# A helical minibinder against an AbiEii/AbiGii family protein

The starting design is an 81-residue minibinder that lays two helices against its target, a nucleotidyl transferase of the AbiEii/AbiGii toxin family from a Kiritimatiellia bacterium. All structures and changes in binding here are computed, not measured.

Target sequence: MTWENSKAITPLKRDFLKAFFSREKRFFLTGGSALGLFYLQHRYSYDLDLFSVEHLDWLELDGVMRLCARDSNADLELLRDAPTFRRYHLTTADHTEIIDIVFDVSPQIDQEKRLFGDVRVDTLHEIMLNKITTLISRCELKDIVDLYFLEQEGFQIEACFEDAQQKDGGLDPGMISLLLNSVAIVELPDYLIKPLTLEALRTYVDDLKRRMVLMAYPDETRDTP

Starting binder: HDIEEKFEELMKKLKEILKKLRRELKELAEKGNEDSEEFKILFDEFQKALKLLYAVKKLYKKYKEEYGDDDDDDFKKEFRN

The predicted pose of the binder on its target:
């Protein structure tokens, strides 16, 4: 079983990823699609997040993107343009994908990325760290779902927290506990592949709140009897 | 200067309260009492104190922006997610 046979794959995603990584060795796939297609197969994800730590030239990258669109028989539209970030819309008759290109990205804890054929993918560990940082940066249900399934794989937020703080110095467990109060869990999201009940998700969010509170404001001066 | 000292003293007191509440919550958790009424009461008190601390921090930041010197133009811009 390969990523090409995942329930979340589309012909457009497959063709684009193959075309892109045949031409670019400086990028790696990360985020929800990396997690869902290559590791957990737990949900659908609609964005392809392509990251590089290197400083790059948009002129060269535009050429690569046009060739990838041609090879995918797709129309390419630039939706957002910033100095180190671009969002593209890639469209065929049957499929639409969002492609996010980011360079000069934050420090990476894991320098060596994984290869699945020619596709360079972030490590599962680094994806875990990034998902922890989303608790402060955006605190959205889909990221919490990702953390649930990552912890089912044996990761523990507490054990990863210090490394995640190296990636985002603003990571504050007290603030996260408050932000979690605002997450509404009214119905199951429609992107799930693996089973998850509404009660299990609500219980997990309550568990996260308690765990964040227990990490906040430790009294390090009183630990030794 | 008097107002700044009052903000800083209040934040210090709130941080000490939070540390004490967190210690008590941790002790209850280690005893397996996370579902107890005592834990629920202390958890609520912790979150109330934390909301107050962040409210005070926000007001202090606003006060400093109104009366502080803002001559630092060499900040780094970050354009990545």
């Amino acid at each position: 079983m390969t990523w090409e046979n995942s329930k979340a794959i589309t012909p457009l995603k497959r063709d684009f990823l193959k075309a892109f990584f045949s031409r670019e060795k400086r990028f790696f796939l990360t985020g929800g699609s990396a997690l869902g297609l290559f590791y957990l197969q737990h949900r659908y994800s609609y964005d392809l997040d392509l990251f590089s730590v290197e400083h790059l030239d948009w002129l060269e990258l535009d050429g690569v993107m046009r060739l990838c669109a041609r090879d995918s028989n797709a129309d390419l539209e630039l939706l957002r343009d910033a100095p180190t970030f671009r969002r593209y819309h890639l469209t065929t008759a049957d499929h639409t994908e969002i492609i996010d290109i980011v360079f000069d990205v934050s420090p990476q804890i894991d320098q060596e990325k994984r290869l699945f054929g020619d596709v360079r993918v972030d490590t599962l560990h680094e994806i875990m760290l990034n998902k922890i940082t989303t608790l402060i940066s955006r605190c959205e249900l889909k990221d919490i779902v990702d953390l649930y399934f990552l912890e089912q794989e044996g990761f523990q937020i507490e054990a990863c927290f210090e490394d995640a703080q190296q990636k985002d110095g603003g990571l504050d467990p007290g603030m996260i506990s408050l932000l979690l109060n605002s997450v509404a869990i009214v119905e199951l999201p429609d992107y799930l592949i693996k089973p998850l009940t509404l009660e299990a998700l609500r219980t997990y969010v309550d568990d996260l709140k308690r765990r964040m509170v227990l990490m906040a404001y430790p009294d390090e001066t009183r630990d030794t009897p | 200067h008097d107002i700044e000292e009052k903000f800083e003293e209040l934040m210090k007191k709130l941080k000490e309260i939070l540390k004490k509440l967190r210690r008590e919550l941790k002790e209850l958790a280690e005893k397996g009492n996370e579902d107890s009424e005592e834990f629920k009461i202390l958890f609520d008190e912790f979150q109330k104190a934390l909301k107050l601390l962040y409210a005070v921090k926000k007001l202090y930041k606003k006060y400093k922006e109104e009366y502080g010197d803002d001559d630092d133009d060499d900040f780094k811009k970050e354009f990545r997610n």

On the binder's first helix, L18 and K19 rest against target Y217, while R22 hydrogen-bonds to the backbone of target L214. On the second, F39, F43 and F46 cover the target helix bearing K209, R210 and V213. Binder Q47, L50 and Y54 then follow the target stretch from D172 to N181. Throughout, residues numbered up to 81 are the binder's, and higher numbers are the target's. Each mutant is made from the best design so far, called the reference.

## The first helix and the surface around target Y217

Predicted affinity after L18P+F79Y stands below that of the reference, which is the starting design. L18 normally leans on Y217, whereas F79 lies in a loop without a lasting contact. Proline may disturb the first helix, but the mutant cannot be placed reliably on the target, so that remains an inference.

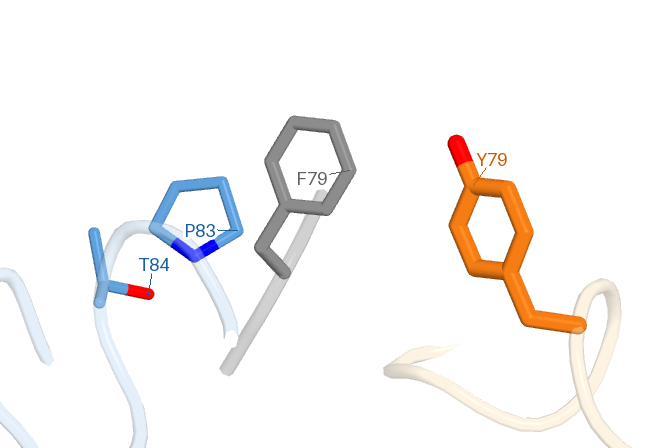
F79Y is overlaid on the reference pose, with the old side chain gray, the new one orange, and target P83 and T84 blue. Here and below, any dashes link polar atoms that lie close in one sampled model; the text goes by what most predictions agree on, which may be fewer bonds.

L18I+K57G is predicted to be very detrimental to binding. Isoleucine reshapes the side chain facing Y217, and glycine replaces a second-helix lysine that has no regular partner. Both suit a helix less well than the residues they replace, though no dependable pose emerges to confirm a cause.

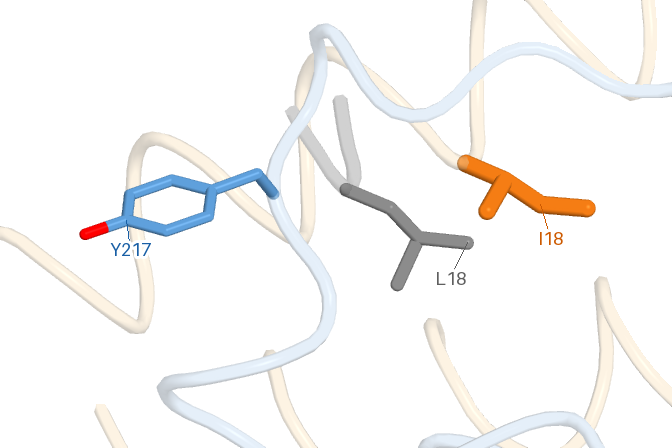
L18I is shown beside target Y217.

With L25M+Q47R+Y54G+F79E, computed binding is sharply down. In the reference, Q47 hydrogen-bonds to N181, and Y54 bonds to D172 while covering M175 and L178; the other two positions make little contact. Losing the whole ring at 54 is a plausible cost, but the mutant's placement is uncertain.

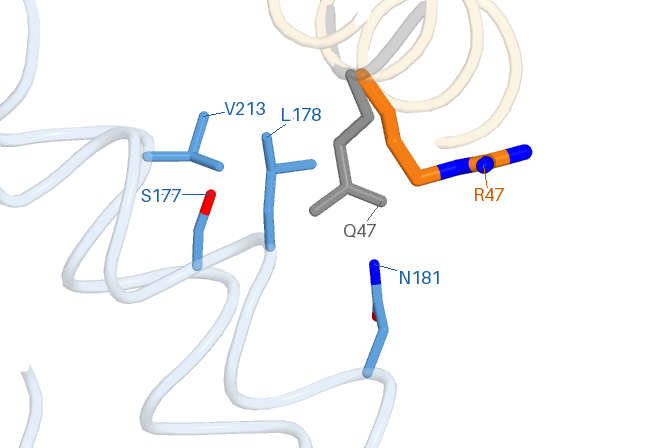
Q47R is overlaid on the reference pose near target S177, L178, N181 and V213.

The L18F+K19N+R23Y+Q47S mutant is modelled as a much weaker binder, with no settled position on the target. It removes the charge of R23 from beside the similarly charged R222, but also alters two neighbours of Y217 and shortens the side chain reaching L178 and N181. Any electrostatic relief is apparently outweighed.

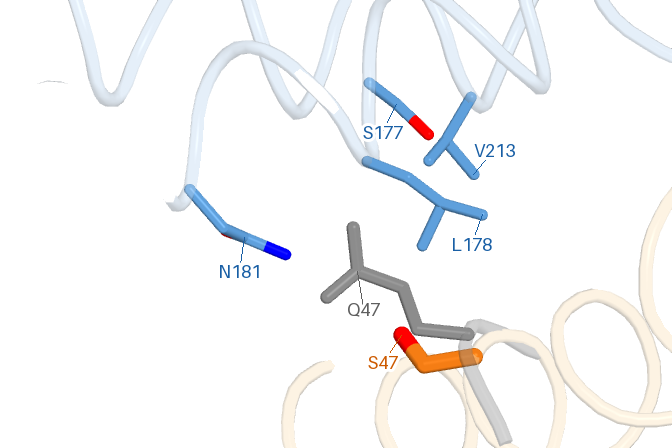
Q47S is overlaid on the reference pose near target S177, L178, N181 and V213.

Set against the reference, R22W+R23H+F43W+R80Y is far inferior in predicted binding. Tryptophan is unlikely to reproduce the bond from R22 to the L214 backbone, and at 43 it adds bulk against K209, R210 and V213. R80 has no persistent contact to lose. Without a trustworthy pose, these contributions stay unresolved.

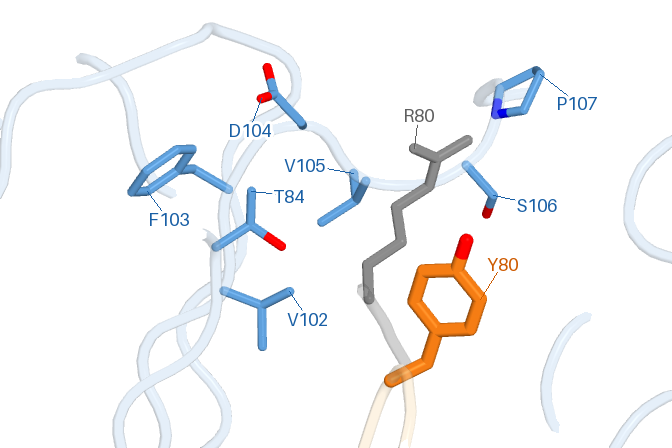
R80Y is overlaid on the reference pose near target T84 and V102 through P107.

## The second helix across target L178 and V213

Expected affinity after L25I+Y54F falls below that of the reference. L25 only grazes V213 and L214, while phenylalanine keeps the ring at 54 but lacks the hydroxyl that bonds to D172 and the M175 backbone. The new contacts are uncertain, and neither change can be blamed alone.

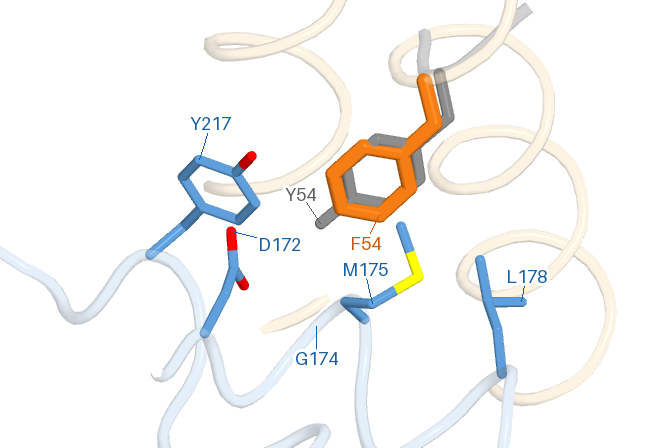
Y54F is shown with target D172, G174, M175 and L178.

L18E+E34L+F43I+K51P is predicted to harm binding severely, and yields no convincing complex. It puts a charge beside Y217 and removes the ring lying over R210 and V213. E34 and K51 scarcely reach the target, but proline at 51 could distort the helix between two residues that do, L50 and Y54.

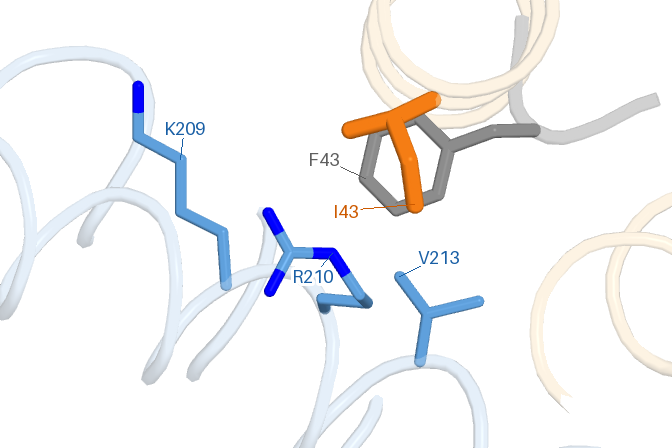
F43I is shown with target K209, R210 and V213.

With Q47F+L50N, predicted binding is far up, and this mutant becomes the reference. F47 gives up the glutamine's hydrogen bond to N181 but spreads across S177, L178, N181 and V213. N50 stays against L178 and Y217, as leucine does, and adds hydrogen bonds to S177, Y217 and the G174 backbone. Elsewhere, binder E34 gains a salt bridge to R210, and F46 and L53 meet Y217.

The likely reading is that a small amide satisfies polar groups that leucine can only cover, while the adjacent ring buries more surface. The two changes arrive together, so the credit belongs to the pair.

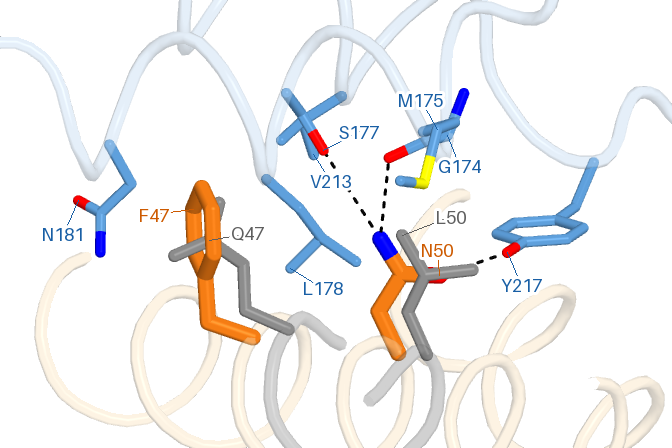
Q47F and L50N are shown among target G174, S177, L178, N181, V213 and Y217.

Built from this new reference, L25W+K26R+F43R+N50E is expected to be much the weaker binder. L25 and K26 are marginal contacts near L214, and R43 brings positive charge toward R210. Glutamate at 50 cannot donate asparagine's hydrogen bond to the G174 backbone. That may matter, although the mutant's pose is too doubtful to tell.

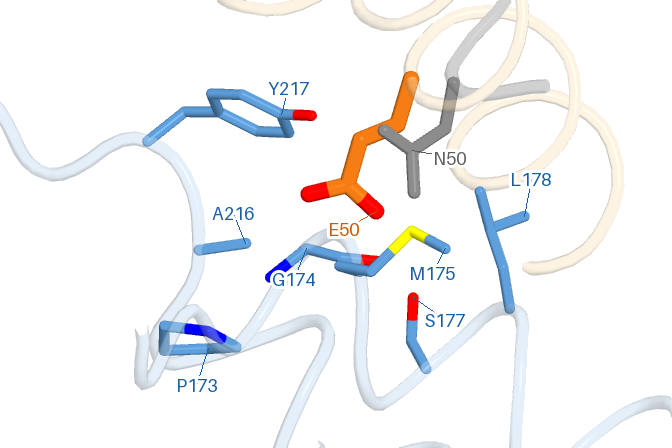
N50E is overlaid on the reference pose near target G174, S177, L178 and Y217.

## Both helices along target R210 to D223

Compared with the reference, R23N+F43E is about indistinguishable in computed binding, and it is not carried forward. N23 trades the arginine's salt bridge with D219 for a hydrogen bond and touches R222. E43 merely brushes R210, where the phenylalanine covers R210 and V213. The binder shifts and R22 gains a salt bridge to D223, which may offset the lost packing.

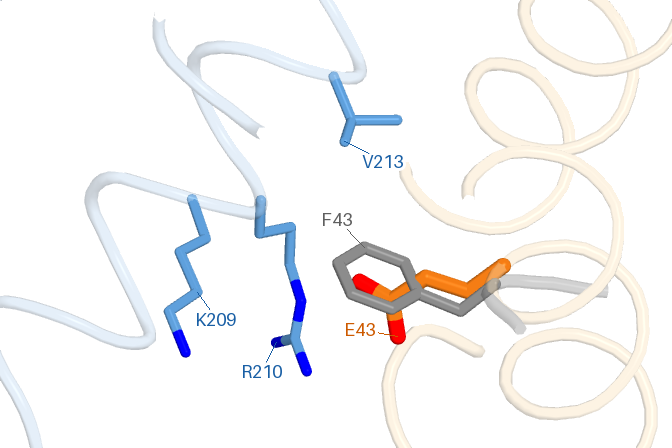
F43E is shown with target K209, R210 and V213.

Modelled affinity after L18I+R22F stands far below that of the reference, and no clear binding mode remains. In the reference, R22 hydrogen-bonds to the backbones of both L214 and A216, which a phenyl ring cannot do. L18I also alters a contact with Y217, so the damage could come from either position.

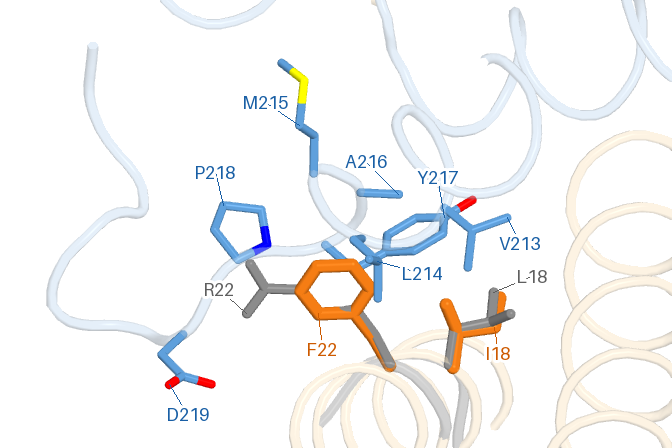
R22F and L18I are overlaid on the reference pose near target L214, A216 and Y217.

K19L+F46Y is predicted to be strongly detrimental. Both original residues touch Y217, and F46 also meets V213. An added hydroxyl might be hard to accommodate there, but the mutant has no reliable geometry, and the contacts do not explain the size of the loss.

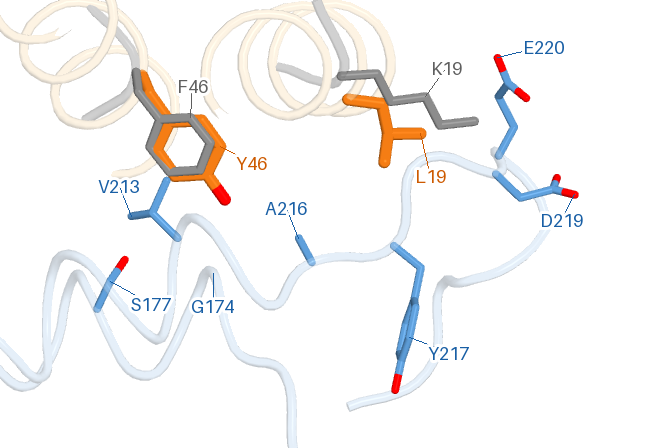
F46Y and K19L are shown with target S177, V213, Y217 and E220.

## The flanks at target M175 and R210

With K19I+F39M+Y54I+N81Y, expected binding is steeply down. I19 still meets Y217 and adds D219, while position 81 remains without a stable partner. M39 loses the phenylalanine's contact with R210, and the salt bridge from E34 goes too. I54 keeps M175 and L178 but loses D172 and G174. R22 gains a bridge to D223, yet R23 approaches the positive R222. Loosening both flanks may account for the result.

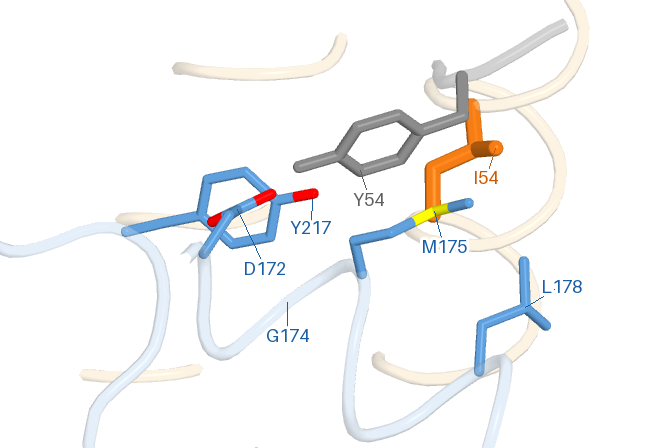
Y54I is shown with target D172, G174, M175 and L178.

The K51R+Y54G mutant is a far weaker binder by prediction, with no well-defined placement. K51R conserves the charge at a position that only skims L178. The likelier culprit is glycine, which removes the ring covering G174, M175 and L178 and tends to loosen a helix.

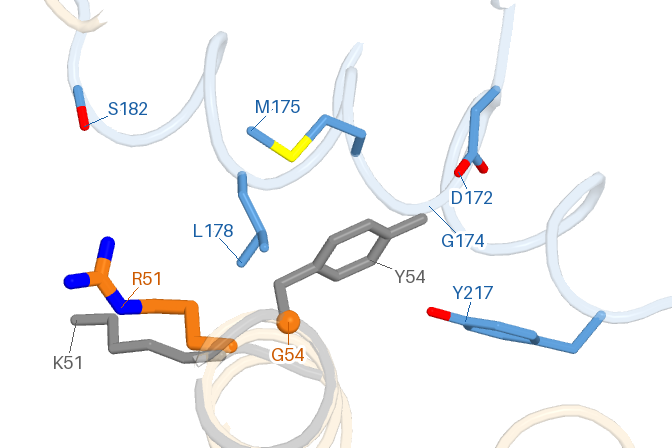
Y54G and K51R are overlaid on the reference pose near target D172, G174, M175 and L178.

Set against the reference, A29D+L53Y+Y54F+E66A is superior in predicted binding and takes its place. Where alanine hardly reaches L214, D29 rests against it and forms a salt bridge to R210, while E34 loses its own. Y53 keeps the contact with Y217, now ring against ring, and binder K15 joins in there. F54 gives up the bond to D172 but still covers G174, M175 and L178, so the hydroxyl appears dispensable in this setting. Position 66 has no regular contact either way. D29 and Y53 are plausible sources of the gain, though neither is isolated.

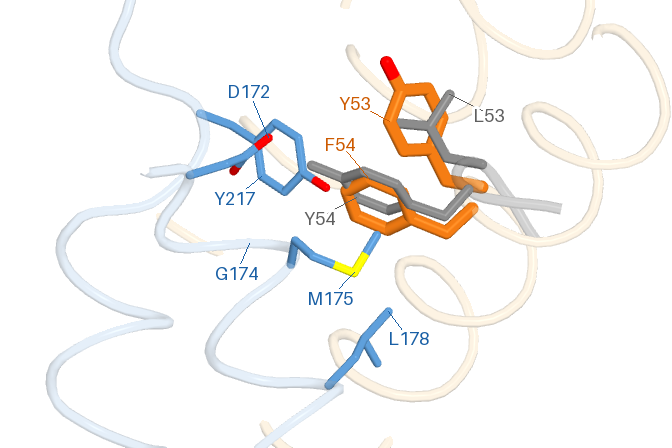
Y54F and L53Y are shown with target D172, G174, M175, L178 and Y217.

Computed affinity after D29L+F47K lies far below that of the updated reference. Leucine cannot pair with R210, and lysine puts a flexible, charged chain where the ring spans L178 and V213. Either could be costly, and the complex is too uncertain to separate them.

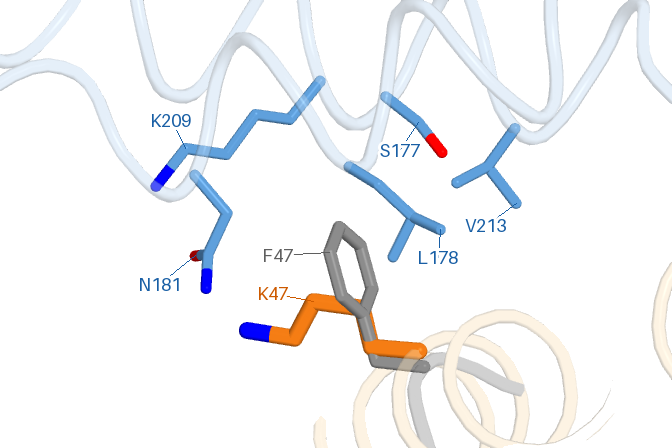
F47K is overlaid on the reference pose near target S177, L178, N181, K209 and V213.

## The interface as a whole

The best design carries A29D+Q47F+L50N+L53Y+Y54F+E66A. Its interface is modelled with confidence, and it is predicted to bind far better than the start.

Final binder: HDIEEKFEELMKKLKEILKKLRRELKELDEKGNEDSEEFKILFDEFFKANKLYFAVKKLYKKYKEAYGDDDDDDFKKEFRN

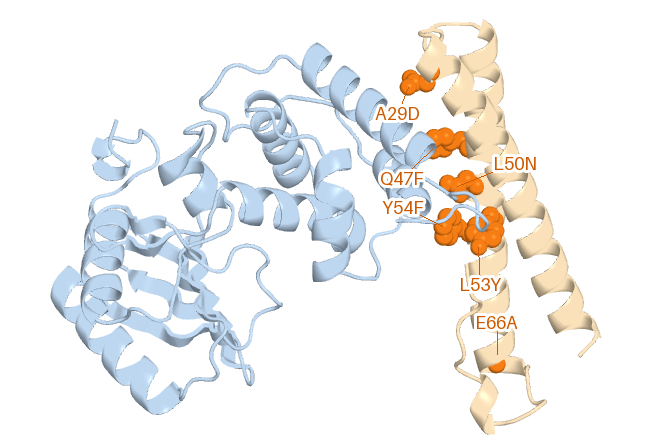
The final complex is shown with the target pale blue, the binder pale orange, and side chains that differ from the start as orange spheres.

The predictions favor an aromatic face on the second helix around a small, neutral hydrogen-bonding residue. Binder F46, F47 and F54 together cover V213, L178 and M175, while N50 bonds to G174, S177 and Y217. Target Y217 is further enclosed by binder K15, L18, K19 and Y53. Along the first helix, the favored arrangement has R22 on the target backbone and complementary charges around it: K19 with E220, R23 with D219, and D29 with R210, which F39 also touches.

Binder F43 and R23 can be replaced together at little predicted cost, and position 54 seems to need its ring more than its hydroxyl. The predictions disfavor mutants that put proline or glycine in the helices, place a charge at 47 or 50, remove the ring at 54, or replace L18 or R22. Since every mutant combines changes, each of these preferences is an inference.